# Designing an antibody Fv against a helical face of Alba

This site poses a problem of mixed chemistry: exposed aromatic and aliphatic side chains lie among polar groups, so a binder has to cover greasy surface without stranding hydrogen-bond partners. The target is the DNA/RNA-binding protein Alba from a Candidatus Bathyarchaeota archaeon. All structures and binding effects here are computed, not observed.

Target: MGSQLDTIKVGKKEVWAYVTACITSFNSGCKELTIRARGDAISKAVDVVNSLERSFLKKIDIKDIKISSDELEDGDKKIWKSAIEIRIAIS

Starting Fv: VH: EVKLQESGPGLVAPSQSLSITCTVSGFSPTNYADNWVRQPPGKGLEWLGMISSNDFTSYNSALKSRLSISKDNSKSQVFLKMNSLQTDDTARYYCARADLLKTPFGMDYWGQGTSVTVSS VL: DIELTQSPASLAVSLGQRATISCRASKSLLIEGKNLLFWYQQKPGQPPKLLIYLASNRASGVPDRFWGSGSGTDFTLNIHPVEEEDAATYYCQHFYFPPITFGAGTKLEIK

Predicted structure:
Amino acid sequence: MGSQLDTIKVGKKEVWAYVTACITSFNSGCKELTIRARGDAISKAVDVVNSLERSFLKKIDIKDIKISSDELEDGDKKIWKSAIEIRIAIS
Amino acid sequence: EVKLQESGPGLVAPSQSLSITCTVSGFSPTNYADNWVRQPPGKGLEWLGMISSNDFTSYNSALKSRLSISKDNSKSQVFLKMNSLQTDDTARYYCARADLLKTPFGMDYWGQGTSVTVSS
Amino acid sequence: DIELTQSPASLAVSLGQRATISCRASKSLLIEGKNLLFWYQQKPGQPPKLLIYLASNRASGVPDRFWGSGSGTDFTLNIHPVEEEDAATYYCQHFYFPPITFGAGTKLEIK
């Protein structure tokens, strides 16, 4: 699948692994990334963006931050989890 | 293109400190990581640490207590300091640059290396 | 720390034949569809030269007779057809998270 906007889904892996994933996505010619996370991973998504700028990329431009509530299924009932999308670009 | 050249002392006595300078010339990318890698005679490659264009450092965990990597952007130089040398620190020491947006953490530019012998 | 195990330690291959070199990681190097594995060639008396980045991409100036494959924990470097100038030691390297580590190397000889 070719993506017009690459998405990195932050989950249970280490912050550093997601930082590295972002760098490799920019390497593939992508100018923008969307960093997405739910629930407990929301703080980690912010850490990924901040660590990326502090560690490797001179200037990261935060284009958009959206918060939302995702409806998920847990067995036979619905639950809601907070979510974030952070859209970033390098210049 | 980027060119790297290491300059070091050659011979060092045991328990002394090692200082090596890597001088970088030519076109330089904005986002990079400069790495130090050593190779004992007849043996494989050992990563020592890196310093990024944003001054972020990371070190080989087994050697971290003895290593310091720094740089001087005005002189286009990267420095390796290693303390408490022993004979098993004898190796060829390389500096190598990874262009983060071209080959991510693949080191695409290497100096020729400088030989360091630890002997009394 | 992530360990990289290369096999074989050495091999001898006839001109024109295929050489296959293996690198196995102690932990998956795959994240978000990318394999964080790199291959280097080192000829005697020379610094290493980057051959392959992100498991399968050839670095600039590397002939297409070199190619990398694999994913997750199991990776290979292939050389076909093998030529005289390919006599060298080959190393794999990762950067999934610090520290960076190299495999122990595989020495290729031309018989």

H: and L: mark the binder's heavy and light chains, and unprefixed residues belong to the target. Numbering is sequential along each chain, not an antibody scheme. Each design is built on and compared with the reference, the best so far. Mutations come in pairs, so their separate effects remain uncertain.

## Threonine in place of H:Leu101, lysine in place of L:Leu36

In CDR-H3, H:Leu101 touches Ile90 and hydrogen-bonds to Asn27 through its backbone. In CDR-L1, L:Leu36 rests against Thr20. With these mutations, predicted binding weakens sharply. No reliable pose emerges, so new contacts are unknown, though trading leucines for polar residues plausibly costs hydrophobic contact.

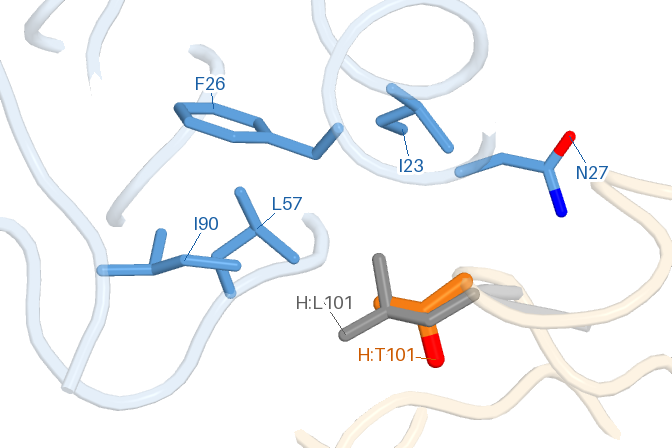
Threonine in place of H:Leu101 near Asn27 and Ile90, laid onto the earlier pose, with the old side chain gray, the new one orange and target residues blue. Each close-up shows one of several predicted models, with close polar atoms joined by dashes; some don't hold up in repeat predictions, and the text doesn't count them.

## Serine in place of H:Thr30, leucine in place of H:Phe105

H:Thr30 touches Lys58, while H:Phe105 spans Thr20, Ile23 and Phe56. The thing to know about this pair is that it weakens the modelled interaction. Serine makes no lasting contact and leucine keeps only Thr20, probably lacking the ring's reach.

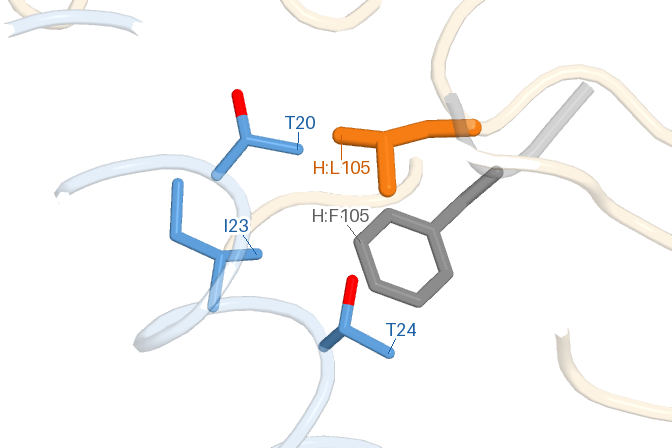
Leucine in place of H:Phe105 near Thr20, Ile23 and Thr24, with the old binder laid onto the new pose.

## Methionine in place of H:Ala33, leucine in place of L:Glu32

H:Ala33, in CDR-H1, has no stable contact, and L:Glu32 lies against Ile8 and Ala21. In this binder, the pair boosts predicted binding and becomes the reference.

Methionine just grazes Phe56, while leucine meets Tyr18 and Ala21, a nonpolar patch that likely suits it better than a carboxylate. Nearby, L:Lys34 gains a hydrogen bond to Ser28, while L:Leu30 and L:Ile31 let go of Lys13.

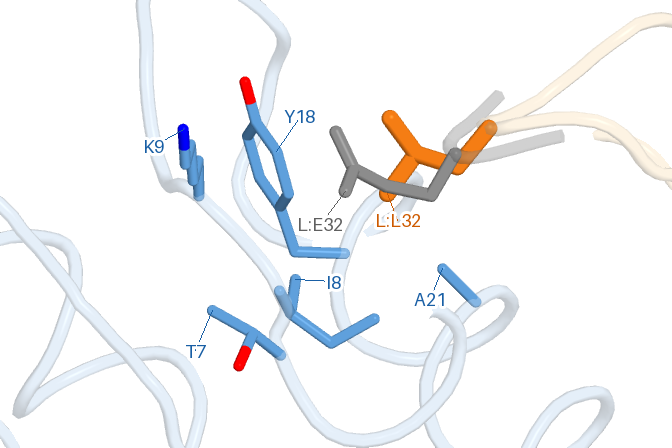
Leucine in place of L:Glu32, with Ile8, Tyr18 and Ala21.

## Methionine in place of L:Pro98, lysine in place of L:Pro99

In CDR-L3, L:Pro98 touches Trp16 and L:Pro99 has no persistent partner. With both replaced, computed binding improves, and this design takes over as the reference.

Methionine reaches both Trp16 and Phe56, while lysine stays off the target. L:Tyr96 swaps its backbone hydrogen bond to Trp16 for packing. Bridging the target's rings may explain the gain, but removing prolines could also relax the loop.

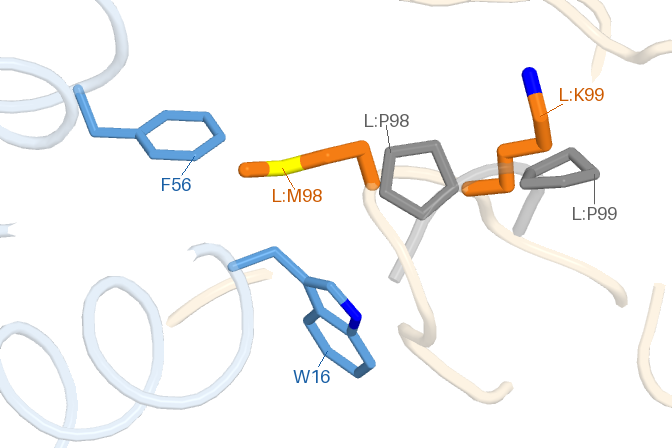
Methionine and lysine in place of L:Pro98 and L:Pro99, with Trp16 and Phe56.

## Threonine in place of H:Ser52, phenylalanine in place of L:Tyr96

H:Ser52, in CDR-H2, hydrogen-bonds to the Ser55 backbone and touches Phe56. L:Tyr96 leans on Trp16. This pair leaves the predicted interaction essentially alone, so the reference stays. Both replacements keep those contacts, suggesting that a small hydroxyl residue suffices at H:52 and that the tyrosine hydroxyl is dispensable.

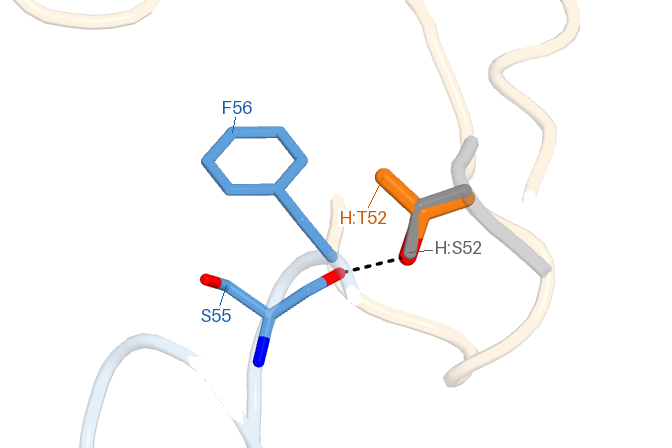
Threonine in place of H:Ser52, with Ser55 and Phe56.

## Proline in place of H:Asn54, methionine in place of L:Tyr96

H:Asn54 hydrogen-bonds to the backbone of Glu53 and Leu57 and touches Ser55, Phe56 and Lys58. L:Tyr96 contacts Trp16. Here the mutations greatly reduce predicted binding. The pose shifts, and neither new residue holds a contact. Proline cannot donate hydrogen bonds, so an anchor at the helix end is probably lost, along with the ring against Trp16.

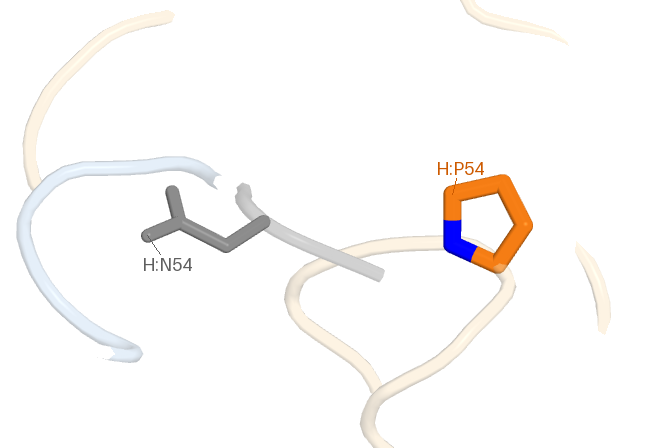
Proline in place of H:Asn54, with the old binder laid onto the new pose and no target residue close enough to draw.

## Tryptophan in place of L:Phe97, isoleucine in place of L:Met98

L:Phe97 touches Glu14 and Trp16, and L:Met98 bridges Trp16 and Phe56. With these mutations, modelled binding holds steady, and the reference is unchanged. Tryptophan keeps only Glu14, but isoleucine preserves the bridge, so methionine itself seems unnecessary.

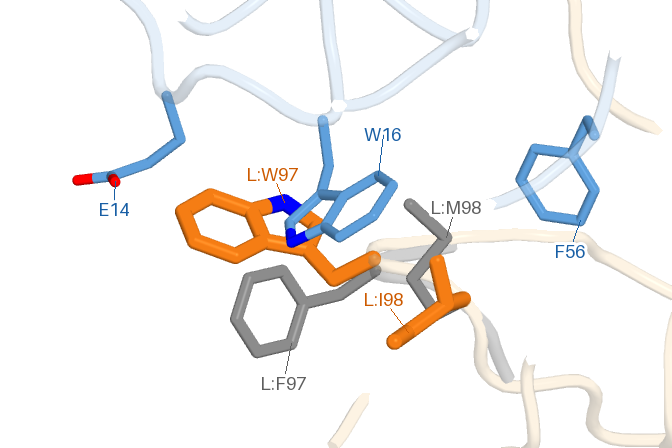
Tryptophan and isoleucine in place of L:Phe97 and L:Met98, with Glu14, Trp16 and Phe56.

## Asparagine in place of H:Thr30, aspartate in place of H:Pro104

H:Thr30 meets Lys58, and H:Pro104 sits against Ile23 and Asn27. The pair leaves the computed interaction about where it was and is not carried forward. Asparagine only brushes Lys58, aspartate hydrogen-bonds to Thr24, and the H:Leu100 backbone gains a bond to Asn27. These polar contacts may offset the lost packing.

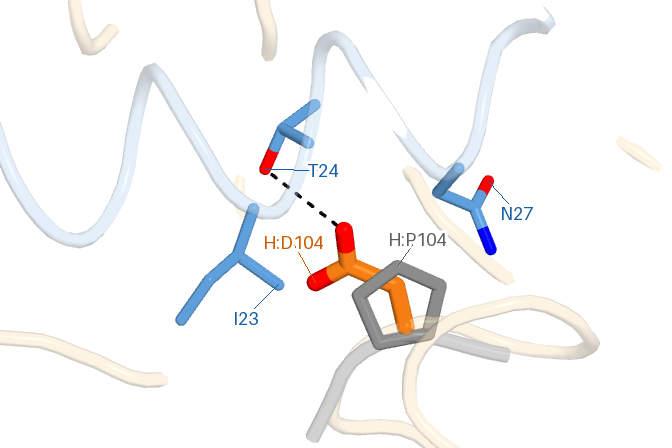
Aspartate in place of H:Pro104, with Ile23, Thr24 and Asn27.

## Glutamine in place of L:Leu54, arginine in place of L:Tyr96

L:Leu54, in CDR-L2, touches Thr24, while L:Tyr96 lies against Trp16. In this binder, the pair reduces predicted binding. Glutamine still reaches Thr24, but arginine makes no steady contact and neighboring L:Phe97 loses Trp16. Taken with the phenylalanine and methionine designs, this suggests L:96 prefers an aromatic ring.

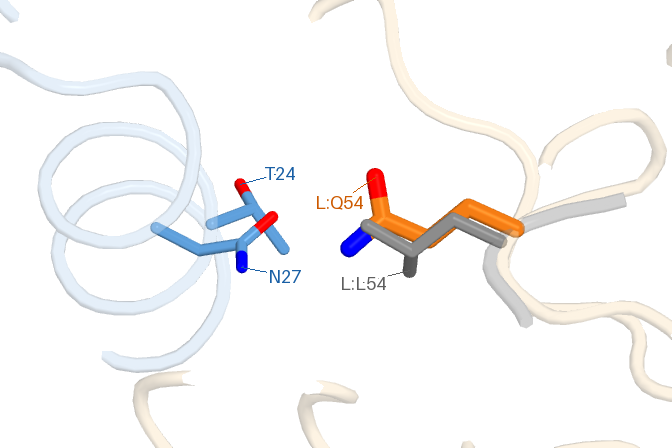
Glutamine in place of L:Leu54, with Thr24 and Asn27.

## Leucine in place of H:Asn31, glutamine in place of L:Leu32

H:Asn31 touches Leu57 and hydrogen-bonds to the Lys58 backbone. L:Leu32 covers Lys13, Tyr18 and Ala21. With these mutations, predicted binding weakens greatly. Leucine keeps Leu57 but cannot make the side-chain hydrogen bond, and glutamine retains only Ala21. Each seems to bring the wrong polarity for its surroundings.

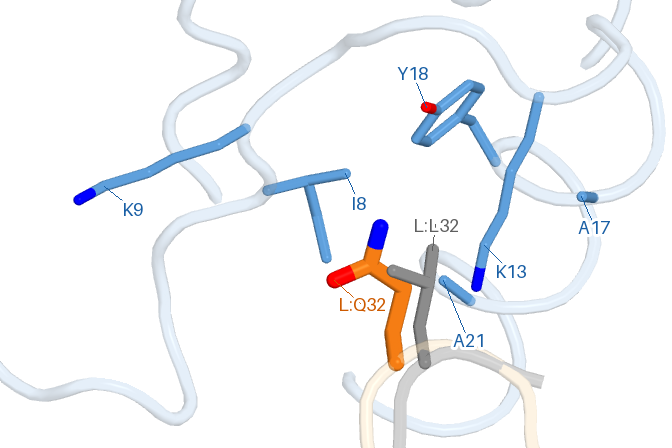
Glutamine in place of L:Leu32, with Lys13, Tyr18 and Ala21.

## Serine in place of H:Asn31, aspartate in place of H:Leu100

H:Asn31 holds Leu57 and the Lys58 backbone, and H:Leu100 rests on Phe56. This pair severely weakens the modelled interaction. Without a trustworthy pose, any explanation is tentative: serine may be too short for the hydrogen bond, and burying a carboxylate against Phe56 should be costly.

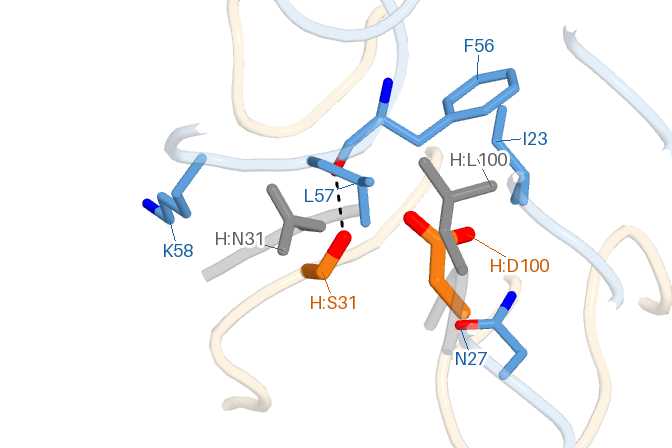
Serine and aspartate in place of H:Asn31 and H:Leu100, with Phe56, Leu57 and Lys58.

## Glycine in place of H:Ser53, tryptophan in place of H:Phe105

H:Ser53 only skims Phe56 and Lys58, while H:Phe105 contacts Ile23 and Phe56. The pair does not appreciably alter predicted binding, so the reference stands. Glycine grazes Lys58, and tryptophan keeps the old ring's partners and adds Thr20. Given the earlier leucine, a large aromatic seems to be what H:105 needs.

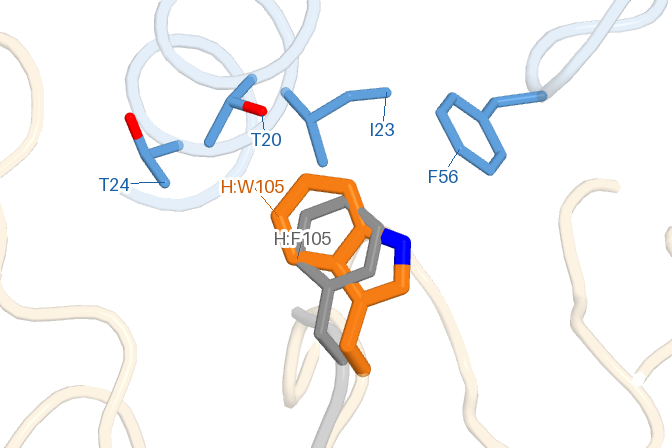
Tryptophan in place of H:Phe105, with Thr20, Ile23 and Phe56.

## Leucine in place of L:Ile31, glutamine in place of L:Met98

L:Ile31 touches Trp16 and Ala17, and L:Met98 touches Trp16 and Phe56. With these mutations, computed binding weakens. Leucine trades Trp16 for Thr20, while glutamine loses Phe56 and hardly reaches Trp16. Thinner hydrophobic cover over those rings is the likely cost.

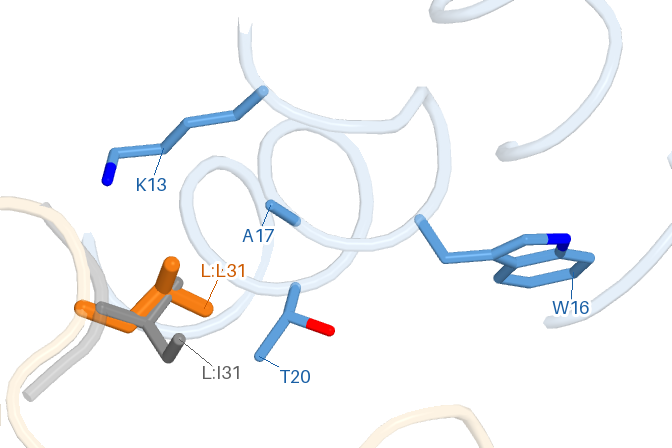
Leucine in place of L:Ile31, with Trp16, Ala17 and Thr20.

## Glutamine in place of H:Ser52, tryptophan in place of H:Ser53

H:Ser52 bonds to the Ser55 backbone and touches Phe56, while H:Ser53 lightly meets Phe56 and Lys58. The pair weakens the predicted interaction by a wide margin.

Glutamine keeps Phe56 but loses the hydrogen bond, and tryptophan lies against Lys58. H:Asn54 switches its bond from Glu53 to Arg54, and H:Met50 and H:Phe56 both leave the target's Phe56. The added bulk probably displaces a closely fitted loop.

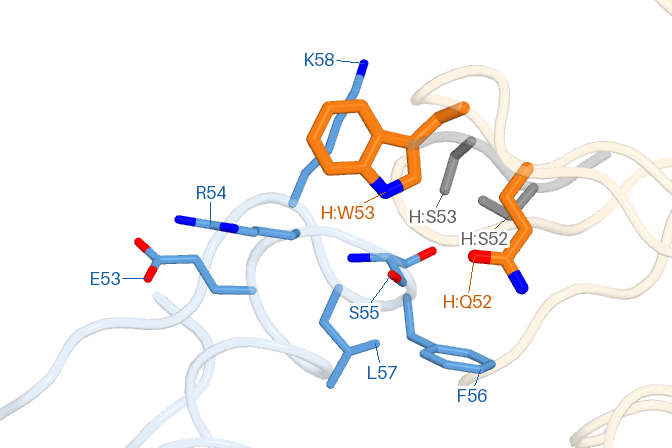
Glutamine and tryptophan in place of H:Ser52 and H:Ser53, with Glu53 through Lys58.

## Proline in place of H:Leu101, tyrosine in place of L:Leu36

H:Leu101 touches Ile90 and bonds to Asn27 through its backbone, while L:Leu36 meets Thr20. In this binder, the pair reduces expected binding.

Proline, which has no backbone NH, touches Asn27 without the bond and loses Ile90. H:Asn31 also leaves Leu57 and Lys58 for Asn27. Tyrosine keeps Thr20 and hydrogen-bonds to Thr24, apparently too little to compensate.

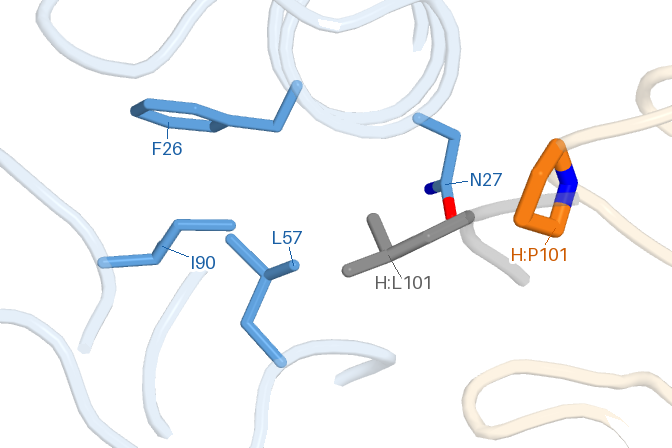
Proline in place of H:Leu101, with Asn27, Leu57 and Ile90.

## The best design and what the target wants

The best design carries methionine in place of H:Ala33, leucine in place of L:Glu32, methionine in place of L:Pro98 and lysine in place of L:Pro99. It is predicted to bind far better than the starting Fv, with a confidently modelled interface.

Final Fv: VH: EVKLQESGPGLVAPSQSLSITCTVSGFSPTNYMDNWVRQPPGKGLEWLGMISSNDFTSYNSALKSRLSISKDNSKSQVFLKMNSLQTDDTARYYCARADLLKTPFGMDYWGQGTSVTVSS VL: DIELTQSPASLAVSLGQRATISCRASKSLLILGKNLLFWYQQKPGQPPKLLIYLASNRASGVPDRFWGSGSGTDFTLNIHPVEEEDAATYYCQHFYFMKITFGAGTKLEIK

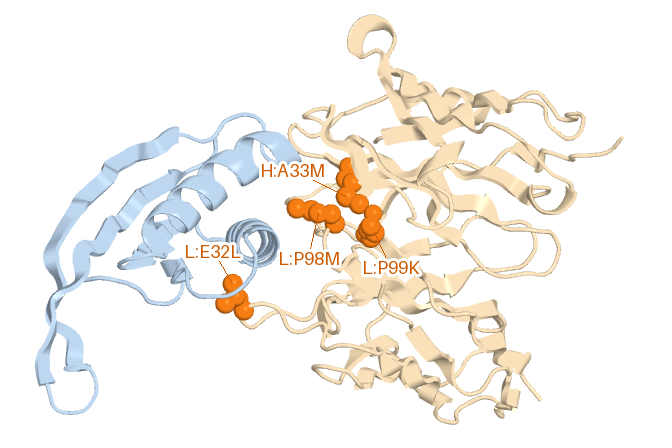
The final complex, with the target pale blue, the binder pale orange and side chains that differ from the start as orange spheres.

The predictions favor hydrophobic cover over Trp16, Ile23 and Phe56: aromatics at H:105 and L:96, methionine or isoleucine at L:98, and leucine retained at H:100. They also favor leucine at L:32, against Tyr18 and Ala21.

Around that core, they favor keeping the hydrogen bonds. Asparagines at H:31 and H:54 and serine or threonine at H:52 engage the target backbone from Glu53 to Lys58, while the H:Leu101 backbone holds Asn27.

Designs fare worse in prediction when they put polar or charged residues at those hydrophobic positions, bulk at H:52 and H:53 together, or proline at H:54 or H:101.